The target is the antitoxin SocA-like Panacea domain-containing protein from Fusobacterium nucleatum.

Target sequence: MIYNIFKRSVKNMEKILNVAEYIFKEYYRISGEYIDEMKLQKLLYFSQRESLAILNKPMFSENFEGWKYGPVSREVRTYFTPKDGITTNTEDIKSENKYIINNIILEYGSLAS

Starting nanobody, numbered sequentially along the chain: DVQLQESGGGLVQAGGSLRLSCAASGSTGSIKVMGWWRQAPGKEREFVARIYTSGDTKLADSVKGRFTISIDSAENTLALQMNRLKPEDTAVYYCFAAGPLSYWGQGTQVTVSS

Structure prediction before any mutation:
């Protein structure tokens, strides 16, 4: 029972690489600028924090490490390339998560305040 | 919800001008950025220009100095003034708007003959 519930909960979360790919594409769509890795990592962290605050659940299960310049996912660093971003077998991001991510992009991205 | 409707496309000779318009209707209060993308035959959509509600603008390098993006507050419309058009500007032009949700128009054809 408990194992099956835990396994189902993890299975329903987004994968961090899919979220990163979405942020990369959506940031470019909105701003006309390619996001660099440092800002991508920051927006991933803020998206997770916002999901915890608003939905009382994590958007993805992967963890960040504390680094000199802020939280970093090593998996994202490994697969990120300049201008190409991250390419995965993209599953569509859930609408509630897109809403969170889009607000994060607009608030913390290249938009003027 | 938000609906976007483009107009102003057409056929023009190289060196000529066109002005595209995009009318936004519905619940537009959440929109923070509007812009234009284009898609040439056999190519992916590419960025042309965008404007934030702050008035800050960006244009693609390929159109700088020739295109101008603006909002007509009297008409509540987004505009793209396209001058010194080249055959390479031939594409379907799509209006784009974003806030927490993103919206696309249906597109308007621009054809620049040599």
């Amino acid at each position: 029972m408990i194992y099956n519930i835990f396994k189902r909960s993890v299975k329903n979360m987004e994968k961090i690489l899919n979220v990163a790919e979405y942020i990369f594409k959506e940031y470019y769509r909105i701003s006309g600028e390619y996001i660099d890795e440092m800002k991508l990592q920051k927006l991933l962290y803020f998206s997770q924090r916002e999901s915890l605050a608003i939905l009382n659940k994590p958007m993805f299960s992967e963890n960040f490490e504390g680094w000199k310049y802020g939280p970093v996912s090593r998996e994202v660093r490994t697969y990120f390339t300049p201008k190409d971003g991250i390419t995965t077998n993209t599953e569509d991001i859930k609408s509630e998560n897109k809403y969170i991510i889009n607000n994060i992009i607009l608030e913390y991205g290249s938009l003027a305040s | 919800d938000v609906q976007l409707q483009e107009s102003g496309g057409g056929l023009v000779q190289a060196g000529g001008s066109l002005r595209l318009s995009c009318a936004a209707s519905g619940s537009t209060g959440s929109i923070k950025v509007m812009g234009w993308w284009r898609q040439a035959p056999g190519k992916e959509r590419e960025f042309v220009a965008r404007i934030y509600t702050s008035g800050d603008t960006k244009l693609a390098d390929s159109v700088k100095g020739r295109f101008t993006i603006s909002i007509d507050s009297a008409e509540n419309t987004l505009a793209l003034q396209m001058n010194r058009l080249k055959p390479e500007d031939t594409a379907v032009y799509y209006c784009f708007a974003a806030g927490p949700l993103s919206y696309w128009g249906q597109g308007t054809q621009v054809t620049v003959s040599s």

All structures and changes in binding described here are predictions, not measurements.

The first design makes the substitution P100Y in CDR3, and predicted affinity is about unchanged. Tyrosine keeps proline's contacts with the target's Tyr99 and Asn103 but loses the backbone hydrogen bond to its Asn102. The binder's Ser102 bonds to that asparagine instead, which may even out the exchange. The starting design remains the running best.

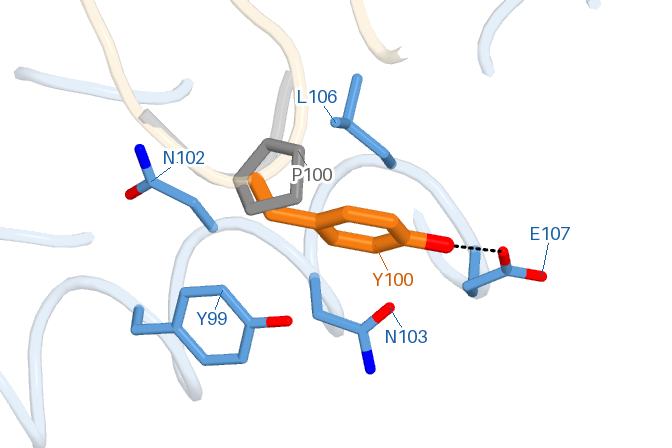
P100Y near the target's Tyr99, Asn102 and Asn103, with the old side chain gray, the new one orange and target residues blue. In every panel, a dashed line is a polar contact in that particular model; the text goes by what most predictions agree on, which may be fewer bonds.

With Y52T in CDR2, predicted affinity holds roughly steady. Tyrosine hydrogen-bonds to the target's Ser110 and rests against Leu111, whereas the shorter threonine only grazes Leu111. Among several shifts nearby, the binder's Arg50 gains a bond to the backbone of that leucine and its Asp56 meets the target's Ala112, perhaps compensating. Tyr52 stays.

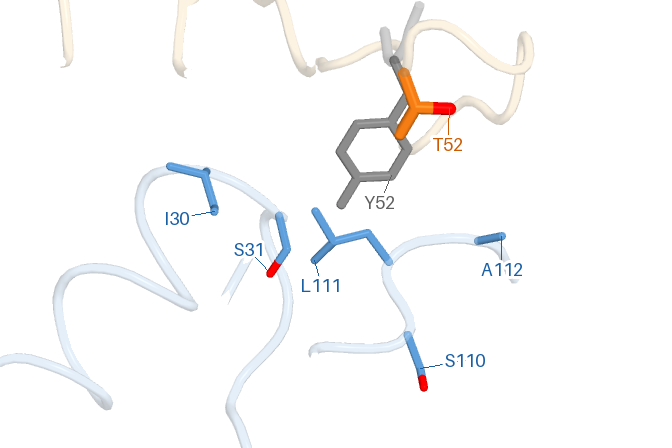
Y52T beside the target's Ser110, Leu111 and Ala112.

The P100G design is predicted to bind better and becomes the running best. Glycine gives up proline's packing on the target's Tyr99 and Asn103 but retains the backbone hydrogen bond to Asn102. The binder's Leu101 now lies against that tyrosine, although its Tyr52 loses its packing on the target's Leu111. A more flexible backbone may let CDR3 settle more comfortably on the helix.

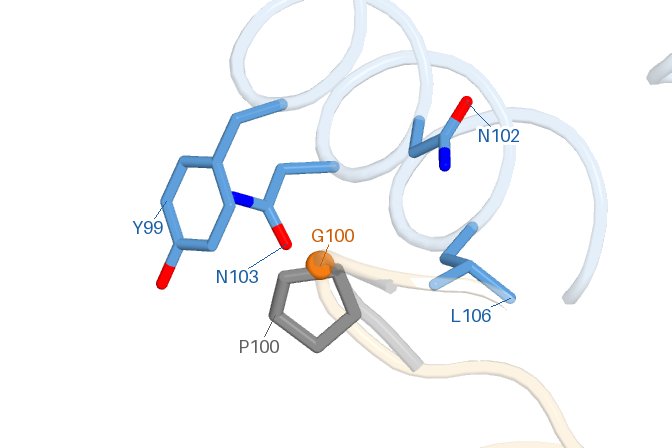
P100G with the target's Tyr99, Asn102 and Asn103.

Predicted affinity falls with G100R, so glycine is kept. Arginine reaches the target's Tyr99, but the backbone hydrogen bond to Asn102 disappears, as it does with tyrosine here. The added packing apparently does not make up for the loop geometry that glycine allows.

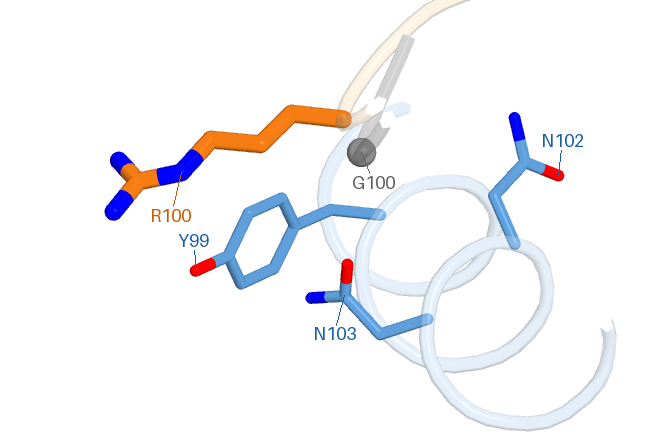
G100R facing the target's Tyr99, Asn102 and Asn103.

F96W, at the base of CDR3, is predicted to bind far worse and is dropped. Phenylalanine sits against the target's Arg29 and Ile30. The larger indole may not fit this space, but the variant cannot be placed reliably on the target, so that remains a guess.

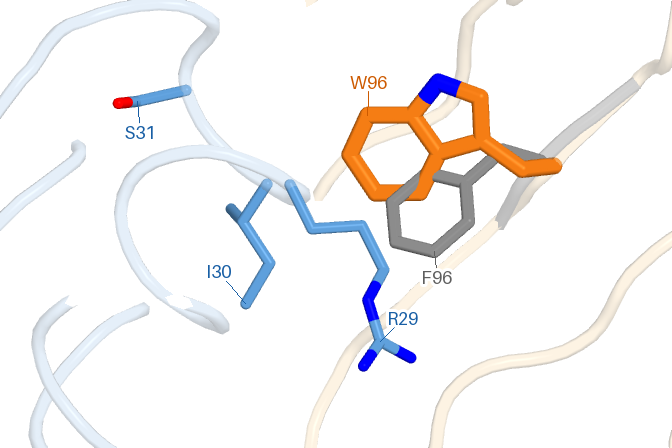
F96W laid onto the earlier design's pose, near the target's Arg29 and Ile30.

G99L lowers predicted affinity, and the running best stands. The binder's Gly99 lies at the edge of contact with the target's Asn102, Asn103 and Leu106, and leucine only brushes the latter two. The binder's Ala98 gains packing on Leu106, so contacts hardly explain the decline. This turn may need glycine's flexibility.

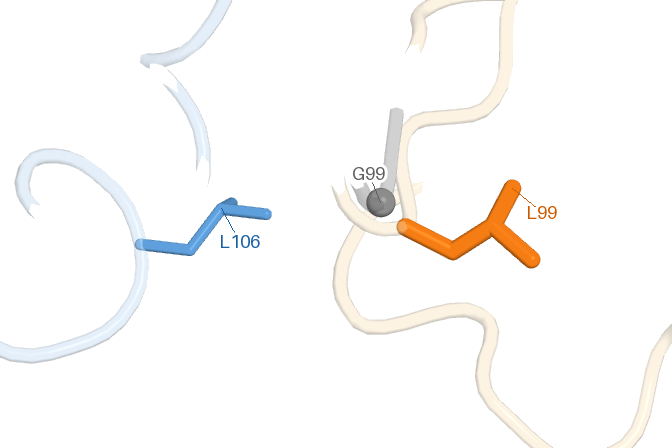
G99L next to the target's Leu106.

For Y52Q, predicted affinity drops sharply, and the substitution is discarded. In the running best, tyrosine makes only glancing contact with the target's Ile30, Ser31 and Ser110, and the glutamine variant has no trustworthy bound model. A long, flexible polar chain may suit this partly hydrophobic spot less well than a ring or the compact threonine.

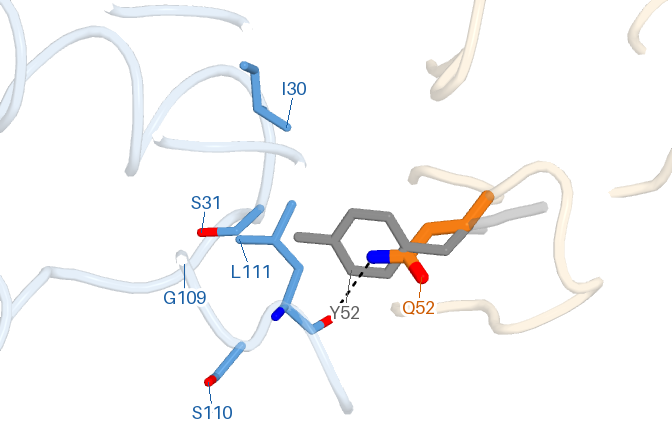
Y52Q among the target's Ile30, Ser31, Ser110 and Leu111.

The G100M design is predicted to bind worse and is set aside. Methionine touches the target's Tyr99, while the backbone bond to Asn102 and the packing by the binder's Leu101 both vanish. Charged, aromatic and aliphatic long side chains have now all lost that bond, which points to size or backbone shape more than polarity.

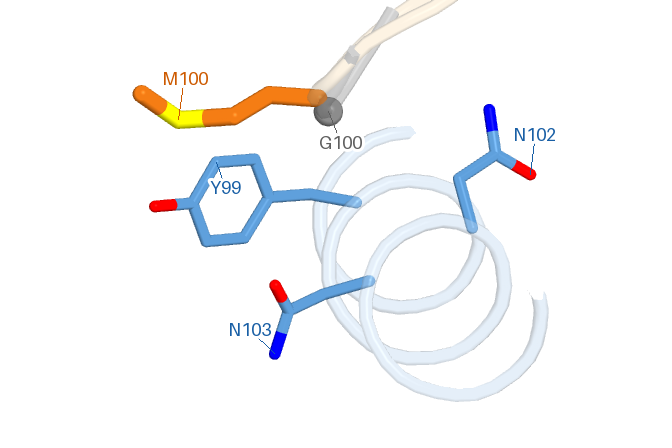
G100M by the target's Tyr99, Asn102 and Asn103.

S102K in CDR3 brings a large fall in predicted affinity and is not kept. Lysine replaces serine's hydrogen bond to the target's Glu26 with a salt bridge and some packing. However, the binder's Phe96, Ala98 and Lys58 lose their contacts with the target's Arg29, Ile30 and Gly32, respectively. Accommodating the long chain seems to disturb more than the charge pair repays.

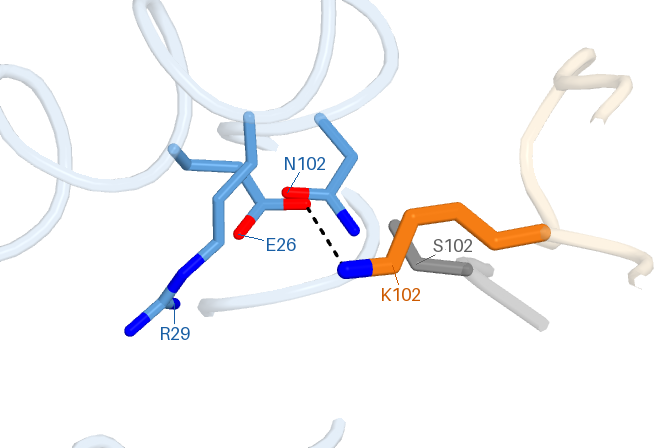
S102K with the target's Glu26, Arg29 and Asn102.

With V33S in CDR1, the design is predicted to bind much worse, so valine stays. Valine only skims the target's Ile30 and Leu106, and no dependable pose emerges for serine. The branched, nonpolar side chain may shelter those hydrophobic residues or support the binder's own loops.

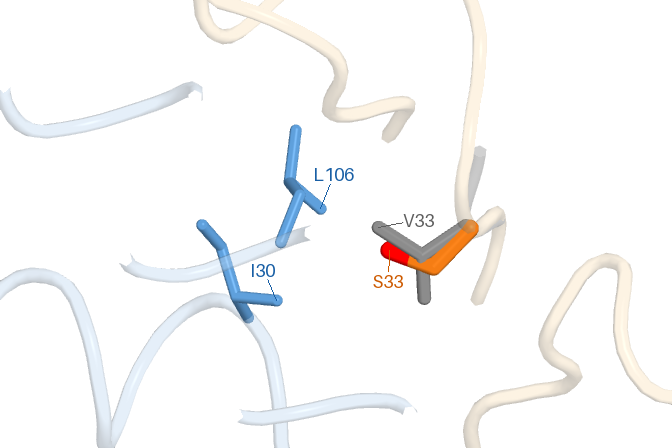
V33S laid onto the earlier design's pose, near the target's Ile30 and Leu106.

Predicted affinity falls steeply with K32D, also in CDR1, and the running best is unchanged. Lysine packs against the target's Leu106, presumably through its hydrocarbon stem. Aspartate is shorter and oppositely charged, and with the variant's placement uncertain, the two effects cannot be separated.

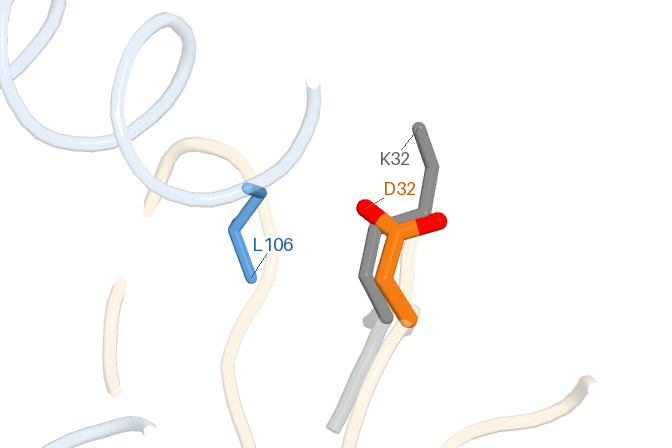
K32D beside the target's Leu106.

L101Y in CDR3 raises predicted affinity and joins P100G in the running best. Both leucine and tyrosine lie against the target's Tyr99, so the partner is the same. A broad aromatic ring plausibly matches that tyrosine better than a branched aliphatic chain does.

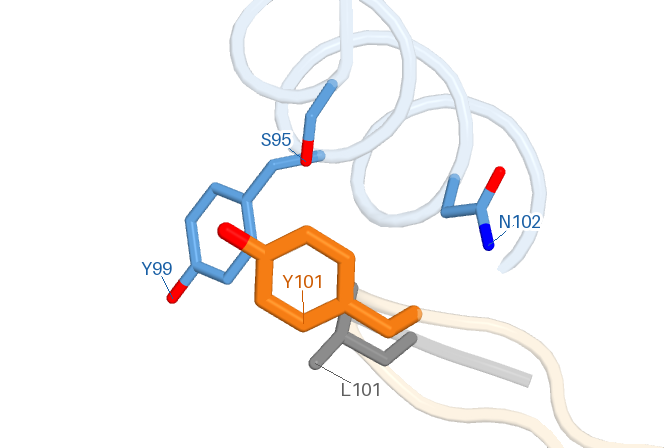
L101Y near the target's Ser95, Tyr99 and Asn102.

The R50S design, altered in CDR2, is predicted to bind far worse and is left behind. Arginine packs against the target's Ser31 and hydrogen-bonds to its backbone, while serine bonds to the backbone of Ile30 instead. Other hydrogen bonds appear, but the binder's Lys58 and Ala98 lose their hold on the target's Gly32 and Ile30. Arginine's reach may be what keeps this region in register.

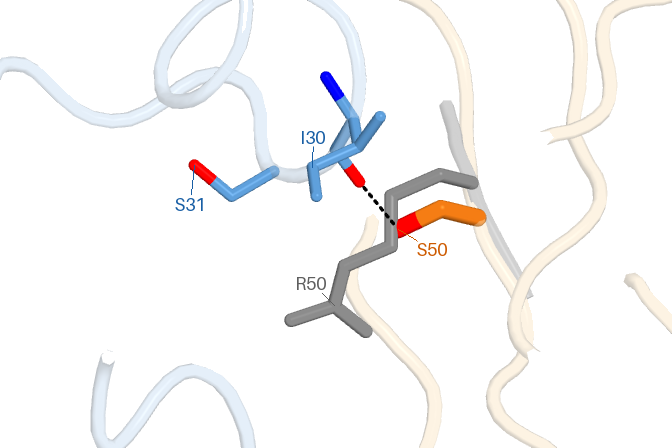
R50S with the target's Ile30 and Ser31.

V33E causes a large drop in predicted affinity and is not carried forward. The binder's Val33 now packs directly on the target's Ile30, and the glutamate variant yields no convincing complex. Taken with the serine result, this suggests that the position needs a nonpolar side chain.

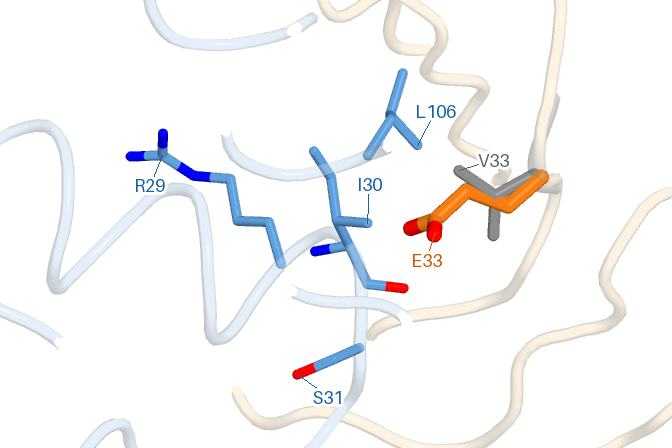
V33E laid onto the earlier design's pose, near the target's Ile30 and Leu106.

S102K, this time alongside Tyr101, is again predicted to bind much worse, and serine is retained. Here serine hydrogen-bonds to both Glu26 and Asn102 of the target, while the lysine variant cannot be positioned with confidence. Both backgrounds suggest that a small polar group fits best.

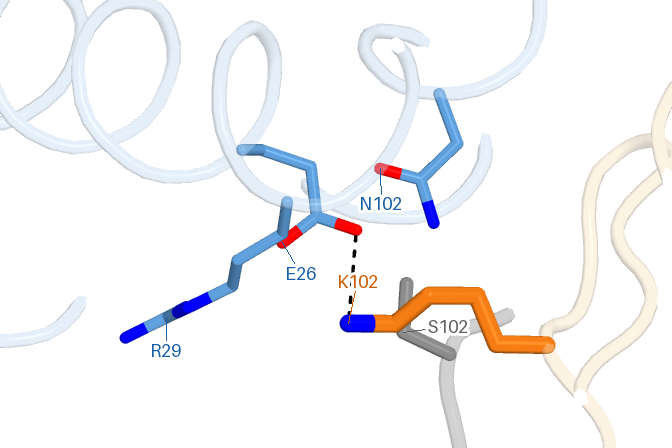
S102K between the target's Glu26, Arg29 and Asn102.

K58R in CDR2 leaves predicted affinity about level. Arginine preserves lysine's packing on the target's Gly32 and Glu33 and adds a hydrogen bond to the Gly32 backbone. That bond may be too exposed to water to count for much. The running best keeps lysine.

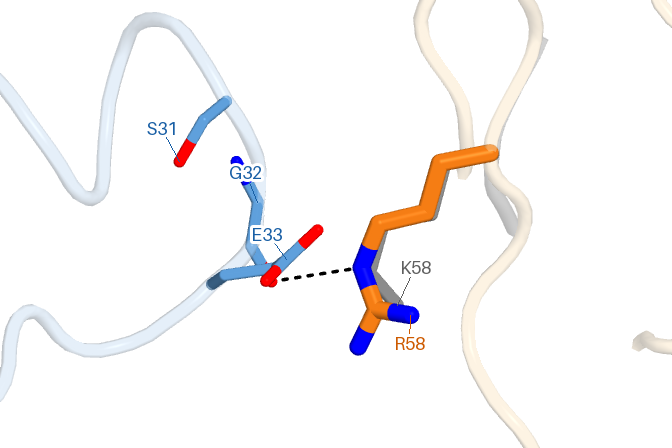
K58R over the target's Gly32 and Glu33.

With A98M in CDR3, predicted affinity falls a long way, so alanine remains. Alanine touches only the target's Ile30, whereas methionine also reaches Glu26, Asn102 and Leu106. Yet the binder's Ser102 loses its hydrogen bond to the target's Asn102, suggesting that the extra contacts reflect crowding.

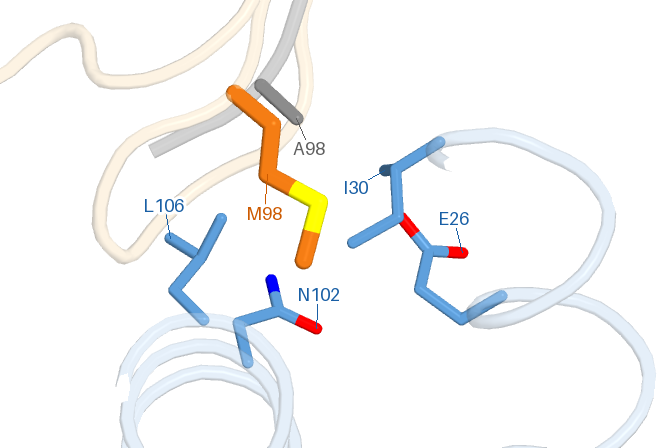
A98M amid the target's Glu26, Ile30, Asn102 and Leu106.

The Y52F design is predicted to bind better and becomes the running best. Tyrosine sits only loosely by the target's Ile30, Ser31 and Ser110, but phenylalanine packs against Ile30, Leu111 and Ala112. Removing the hydroxyl probably lets the ring settle into this hydrophobic patch, consistent with the poor result for glutamine.

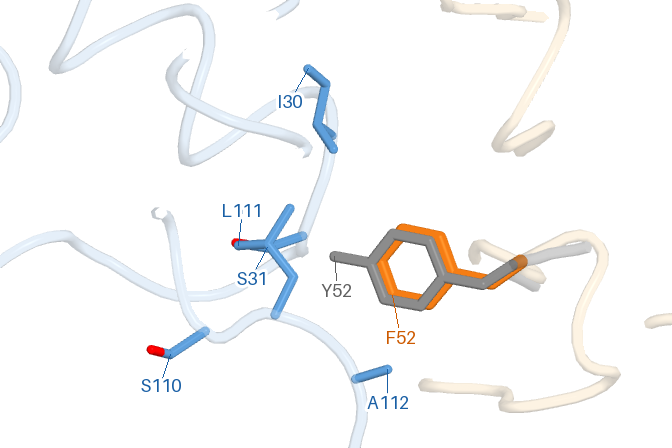
Y52F with the target's Ile30, Leu111 and Ala112.

The best design overall carries Y52F, P100G and L101Y. It is predicted to bind far better than the starting nanobody, and its interface is modelled with confidence.

Final sequence: DVQLQESGGGLVQAGGSLRLSCAASGSTGSIKVMGWWRQAPGKEREFVARIFTSGDTKLADSVKGRFTISIDSAENTLALQMNRLKPEDTAVYYCFAAGGYSYWGQGTQVTVSS

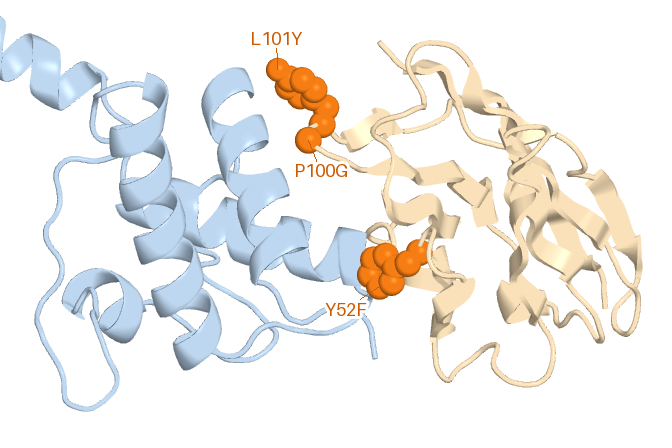
The whole final complex, with the target pale blue, the binder pale orange and the side chains that differ from the start as orange spheres.

The predictions favor a binder that surrounds the target's Ile30 with closely fitting nonpolar side chains: Val33, Phe52, Phe96 and Ala98. Phe52 also covers the target's Leu111 and Ala112, and the binder's Lys32 rests on Leu106. The framework residues Trp37, Phe47 and Trp104, never varied here, pack along the target's Tyr28, Arg29 and Gly32. In CDR2, the models favor arginine at 50 to reach the backbone of the target's Ser31, and either lysine or arginine at 58 beside its Glu33, with which the final lysine forms a salt bridge.

In CDR3, the predictions favor glycines at 99 and 100, whose backbones bond to the target's Asn102, followed by an aromatic ring at 101 against its Tyr99 and a small hydrogen-bonding serine at 102 facing its Glu26. They argue against added bulk at binder positions 96, 98, 99, 100 and 102, polar residues at 33, aspartate at 32, glutamine at 52 and a short side chain at 50. In these models, an extra contact or salt bridge is no gain when it displaces the packing and hydrogen bonds around it.